Scientist: The target is a DUF2019 domain-containing protein from Bacteroidota: MTDPIQEYIRLACEHGECILNGDSKKGNKIHKALMKSINQIRKGTSETREAFYQLLNHNNDSVKIWTSTALLATLEREAVLALETIAQNNKDIFSLTASGTLDCWNKGILTHILDWRQSETAD

The starting binder is a nanobody, numbered sequentially along its chain: EVQLLESGGGLVQPGGSLRLSCAASGRPISDQTMAWFRQAPGKERELVSEITLSNDTKYADSVKGRFTISRDNSKNTLYLQMNSLKPEDTAVYYCNAVGPSEFYLMNYWGQGTLVTVSS

Backbone model:
Amino acid sequence: MTDPIQEYIRLACEHGECILNGDSKKGNKIHKALMKSINQIRKGTSETREAFYQLLNHNNDSVKIWTSTALLATLEREAVLALETIAQNNKDIFSLTASGTLDCWNKGILTHILDWRQSETAD
Amino acid sequence: EVQLLESGGGLVQPGGSLRLSCAASGRPISDQTMAWFRQAPGKERELVSEITLSNDTKYADSVKGRFTISRDNSKNTLYLQMNSLKPEDTAVYYCNAVGPSEFYLMNYWGQGTLVTVSS
Repeated sequence: MTDPIQEYIRLACEHGECILNGDSKKGNKIHKALMKSINQIRKGTSETREAFYQLLNHNNDSVKIWTSTALLATLEREAVLALETIAQNNKDIFSLTASGTLDCWNKGILTHILDWRQSETAD
Repeated sequence: EVQLLESGGGLVQPGGSLRLSCAASGRPISDQTMAWFRQAPGKERELVSEITLSNDTKYADSVKGRFTISRDNSKNTLYLQMNSLKPEDTAVYYCNAVGPSEFYLMNYWGQGTLVTVSS
């Protein structure tokens, strides 16, 4: 069995490369796999969820963006800080993605983001 | 999904002007943070300018005062007005859109339009 946290990291890194290279077809497939992976981690053990929370501090920008976005409703302050840091760093696709995500969150557009403390009712 | 098509590139003398367009289809650009990137030969793509859902704009330092990003939501089109062009502006220019579809994180790229600034 593959470690779900390591599989998630692999998928998020691969997605980040697709965005950098403009490979939208492969990126969209990985996006769907990432959504499934996040849902499986959410439904996993408390140890798995806690390991996921630590990925807010991961070195890879794509991992940080995916993780902070998934946790916007659960760990809002920490997730917003992670996204703000990326948005302010380099002027690249990851900074744009982070700022766009924050803009959507602040406007209430990201309606499908689950609060992991209450997510069982959203399944 | 969003499809993006850039146009308006070409050959121009230093000091000249060009206006790039990015026609979007599939979804309204009013729901998207939009941006222009460029890629010179042998270099990585770099962010040139972005415009948020609230029409707040940002520019790379190298283009401030010369380039203006705008959008027309009724035509579903993003623009880049490029004035006082320099040879260093030579690149393929790409349109990018970021925002939700059914899910919360999607990036869409156009195919690019070539701008050459040369005597």

Colleague: The structures and outcomes here are all computed predictions, untested by experiment.

Scientist: What does V98P+F103Y+N107I do to the binder's CDR3?

Colleague: Originally, V98 contacts target L96 and T97, F103 meets target M35, and N107 lies against target I19 and I93 while hydrogen bonding to T97. This candidate is expected to be a weaker binder than the start. P98 has no stable partner, Y103 only grazes target H31, and I107 sits by target H15, C18, I19 and S24. Losing the T97 bond may matter, but the edits cannot be separated.

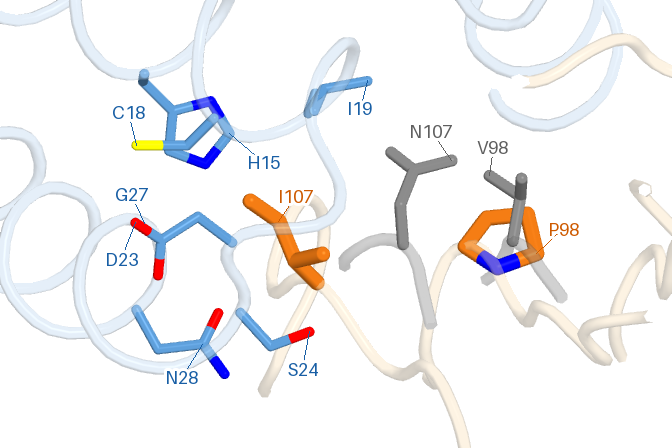
N107I and V98P near target H15, I19 and S24, with old side chains gray, new ones orange and target residues blue. Only one of the repeated predictions is pictured each time, with dashes for its possible hydrogen bonds; the text goes by what most predictions agree on, which may be fewer bonds.

Scientist: What about M106E, also in CDR3?

Colleague: M106 rests against target N28 and H31. Predicted binding is about the same, so the start remains the best design so far. Glutamate keeps only H31, suggesting that the N28 contact adds little here.

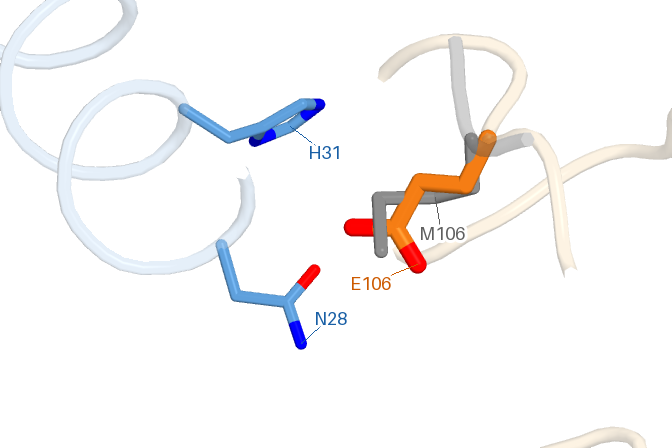
M106E beside target N28 and H31.

Scientist: And A35L+N96D+N107M?

Colleague: A35 in CDR1 touches target L96, N96 in CDR3 skims target I93 and L96, and N107 bonds to target T97. A far weaker binder is expected. No reliable bound arrangement emerges, so contacts cannot explain it, though crowding or a new charge near target L96 is plausible.

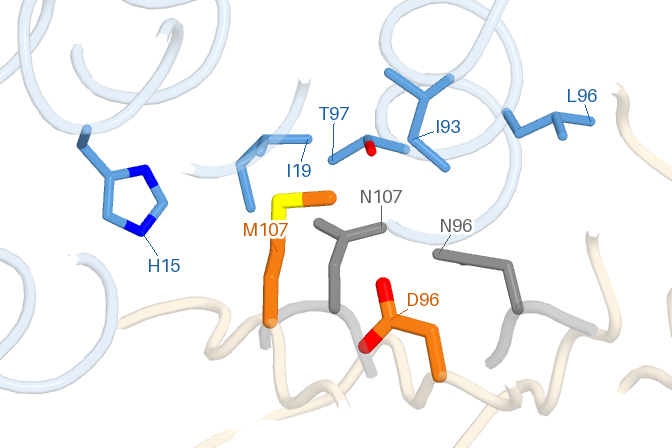
N107M and N96D with target I19, I93, L96 and T97.

Scientist: How does F103W fare?

Colleague: F103 leans on target M35. The candidate is expected to bind about as well as the start and is not kept. Tryptophan finds no lasting contact, so its larger ring apparently goes unused in this setting.

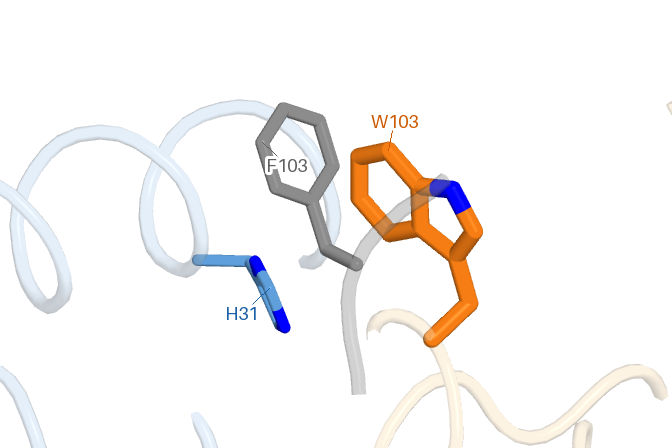
F103W near target H31, with the old binder laid onto the new pose.

Scientist: What happens with V98L?

Colleague: V98 sits against target L96 and T97. Expected binding hardly changes, and valine stays. Leucine also reaches target G100, while binder L53 no longer rests against target D103, so gain and loss may cancel.

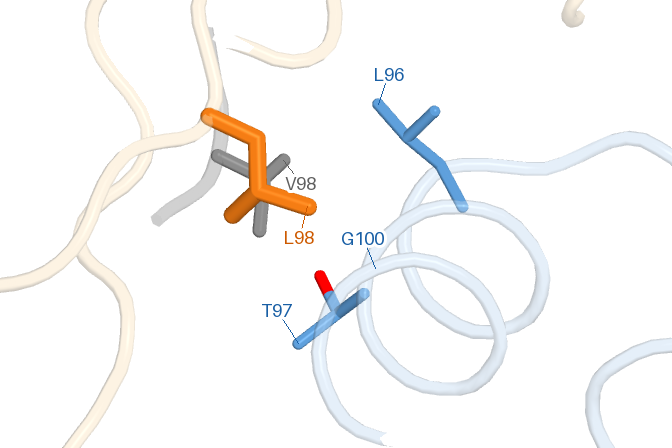
V98L with target L96, T97 and G100.

Scientist: How about A35F+V98K+L105V?

Colleague: A35 and V98 both meet target L96, while L105 in CDR3 brushes target H31, T97 and T101. This is expected to be a much weaker binder, and its placement on the target is uncertain. A bulky ring or a charge may be hard to accommodate beside hydrophobic L96, though that is conjecture.

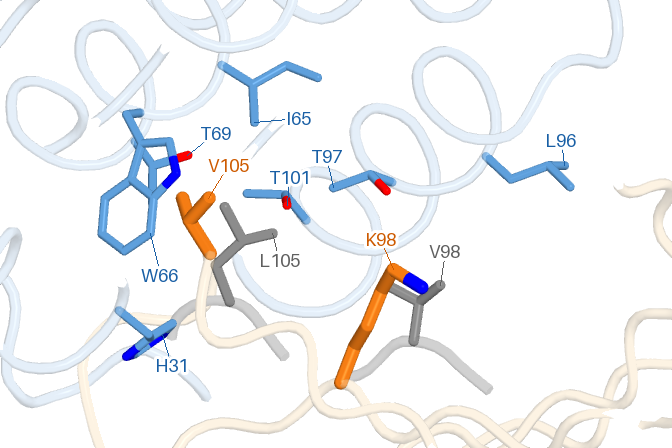
L105V and V98K with target H31, L96, T97 and T101.

Scientist: What comes of P100I+F103E+N107G?

Colleague: P100 in CDR3 contacts target C104 and I109, F103 meets target M35, and N107 bonds to target T97. The prediction is a far weaker binder, with no trustworthy complex to inspect. Removing proline and adding glycine could loosen the loop, and glutamate is a poor substitute for a hydrophobic ring.

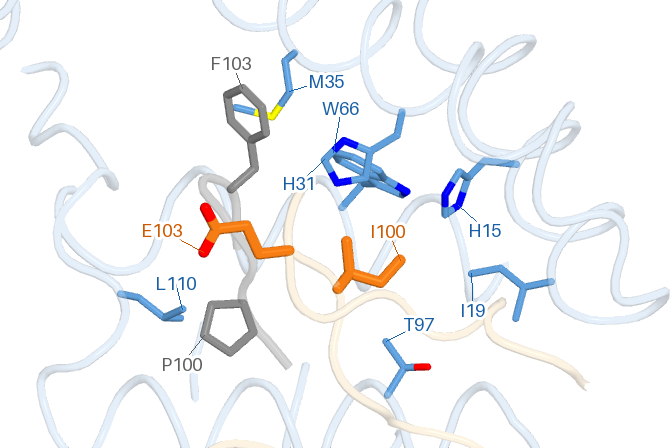
P100I and F103E laid onto the earlier design's pose, with target M35, W66 and L110.

Scientist: And L105R?

Colleague: L105 makes only glancing contact with target H31, T97 and T101. Arginine is expected to give a weaker binder. It settles against T101, and binder F103 gains target H112, but framework L47 loses target K91. The contacts give no clear explanation; partly burying a charge may be the cost.

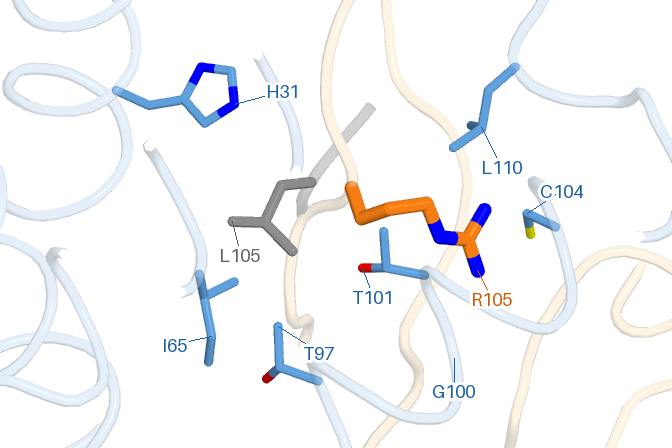
L105R among target H31, T97, T101 and L110.

Scientist: In CDR2, what does L53I do?

Colleague: L53 lies against target D103 and K107, with a backbone hydrogen bond to D103. The candidate is expected to be neither stronger nor weaker, so the start stands. Isoleucine retains only the backbone bond, which suggests that those side-chain contacts contribute modestly.

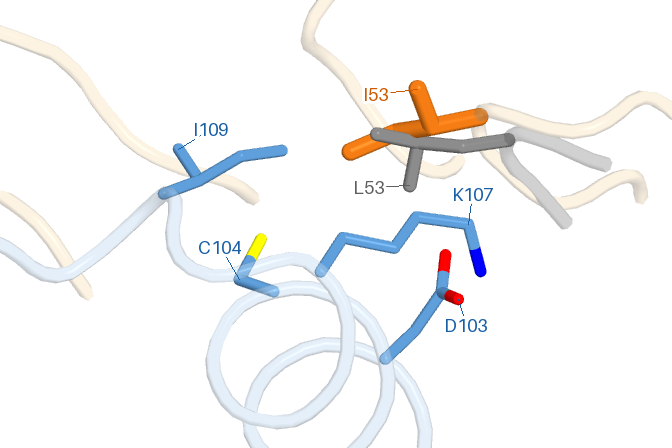
L53I near target D103, C104 and K107.

Scientist: And next door, S54Y?

Colleague: S54 hydrogen bonds to target K107. This candidate is expected to be a stronger binder and becomes the best design so far. Tyrosine lies against target D103 and K107, while binder L53 gains target C104 and binder L105 gains target L110. The added surface probably outweighs losing the serine's bond, L53's backbone bond and framework L47's contact with target K91.

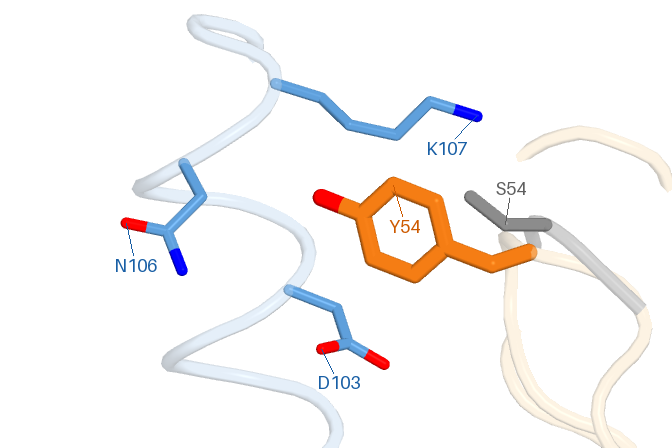
S54Y with target D103, N106 and K107.

Scientist: With Y54 in place, what about E102G+F103W+N107H in CDR3?

Colleague: Beforehand, E102 has a backbone hydrogen bond to target H112, F103 touches target M35 and H112, and N107 meets target I19 and bonds to T97. A stronger binder is expected, and all three edits carry forward.

W103 now nestles among target M35, I38, W66, T69, A70, H112 and I113, a largely hydrophobic pocket suited to a broad ring. H107 keeps the T97 bond and adds target I93, G102 skims target L110 and T111, and binder Y104 gains a hydrogen bond to target W66. Some contacts go, including binder V98's with target T97. Since F103W alone makes little difference in the starting design, glycine's flexibility may help the ring settle, but no single edit can take the credit.

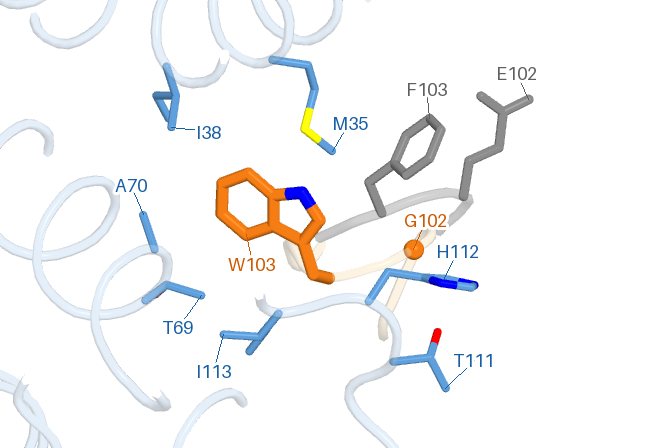
F103W and E102G with target M35, I38, T69, H112 and I113.

Scientist: From there, what does V98R+P100S+G102A do?

Colleague: V98 contacts target L96, P100 contacts target C104, and G102 lightly meets target L110 and T111. The result is expected to be a much weaker binder. The nanobody shifts, all three new residues merely brush the target, and binder A35 and E50 no longer rest on target L96. A charge beside that leucine or a reshaped loop could be responsible.

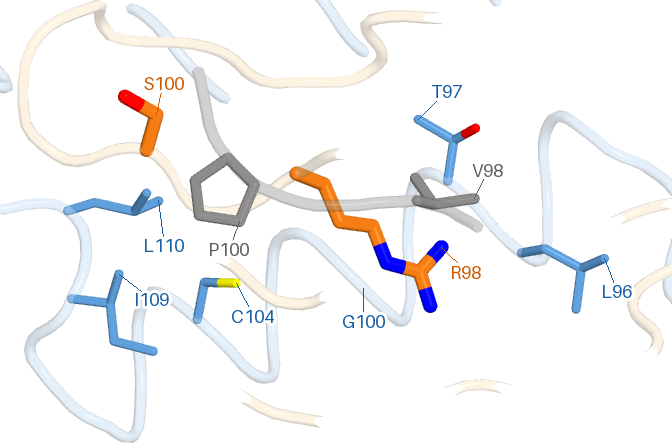
P100S and V98R near target L96, C104 and L110.

Scientist: How does M106E fare on the best design so far?

Colleague: Here M106 only grazes target N28 and H31. This time a weaker binder is expected, so methionine stays. Glutamate holds no consistent contact, whereas in the starting design it keeps H31. That small difference may contribute, but it does not fully explain the result.

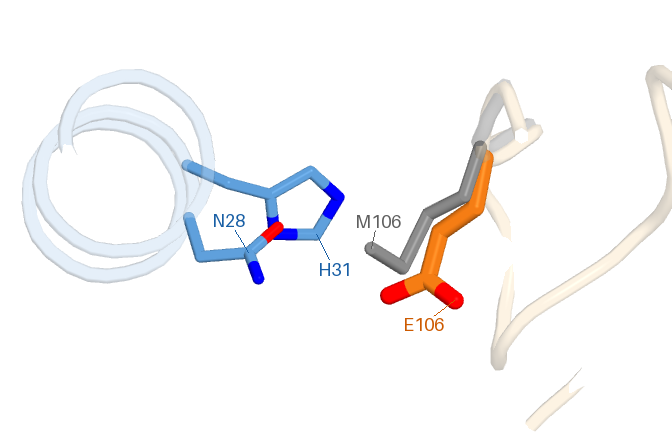
M106E with target N28 and H31.

Scientist: What about E50L+W103T+Y104M?

Colleague: E50 in CDR2 touches target L96 and hydrogen bonds to target S99. W103 fills its pocket, and Y104 meets target H31, I65, W66 and T69. This candidate is expected to be a far weaker binder. L50 keeps L96 without the S99 bond, T103 retains only target H112, and M104 touches target M35, W66 and T69 without a hydrogen bond. Removing both aromatic rings is a likely cause, though E50L may share the blame.

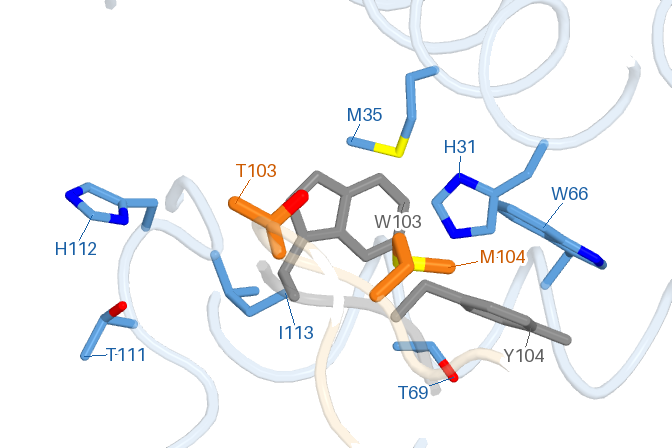
Y104M and W103T with target M35, W66, T69 and H112.

Scientist: And V98L in the present background?

Colleague: V98 now contacts just target L96. With leucine, the design is expected to be a stronger binder, and the edit is kept. L98 has the same partner, while binder L105 gains target C104. The larger side chain may help seat the altered CDR3, which would fit its lack of effect in the starting design.

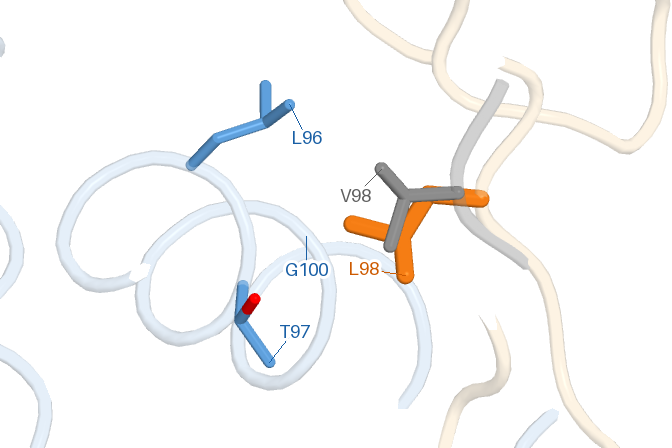
V98L beside target L96, T97 and G100.

Scientist: Which design comes out best overall?

Colleague: The one carrying S54Y+V98L+E102G+F103W+N107H. It is expected to be a far stronger binder than the start, with a confidently modelled interface. Its sequence is: EVQLLESGGGLVQPGGSLRLSCAASGRPISDQTMAWFRQAPGKERELVSEITLYNDTKYADSVKGRFTISRDNSKNTLYLQMNSLKPEDTAVYYCNALGPSGWYLMHYWGQGTLVTVSS

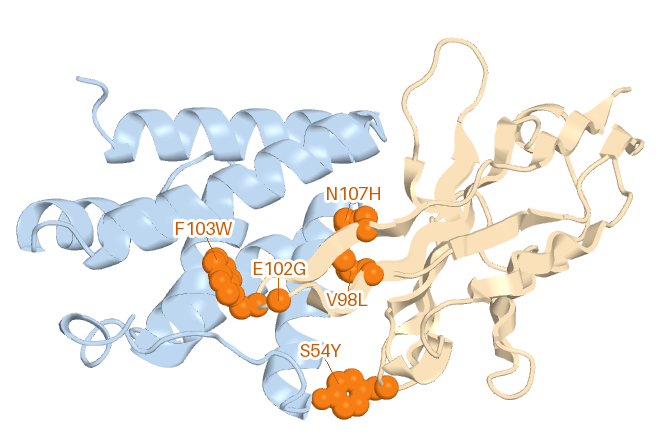
The whole final complex, with the target pale blue, the binder pale orange and side chains that differ from the start as orange spheres.

Scientist: So what does this target want from a binder?

Colleague: The predictions favor a largely hydrophobic CDR3, with W103 in the pocket around target M35, I38 and W66, and Y104 hydrogen bonding to W66. That arrangement appears together with flexible G102 and with H107, which preserves a hydrogen bond to target T97. They also favor leucine at binder position 98, joining framework F37 around target L96, and aromatic Y54 against target D103 and K107. Binder P100 and L105 supply nonpolar cover for target C104 and L110.

They disfavor arginine at binder position 105 and, once W103 is seated, glutamate at 106. Bulk at 35, charge at 98, and replacing P100 or the aromatic pair also look unfavorable, though that evidence comes only from combined edits. An edit with no predicted effect can be worth revisiting once its neighbors change.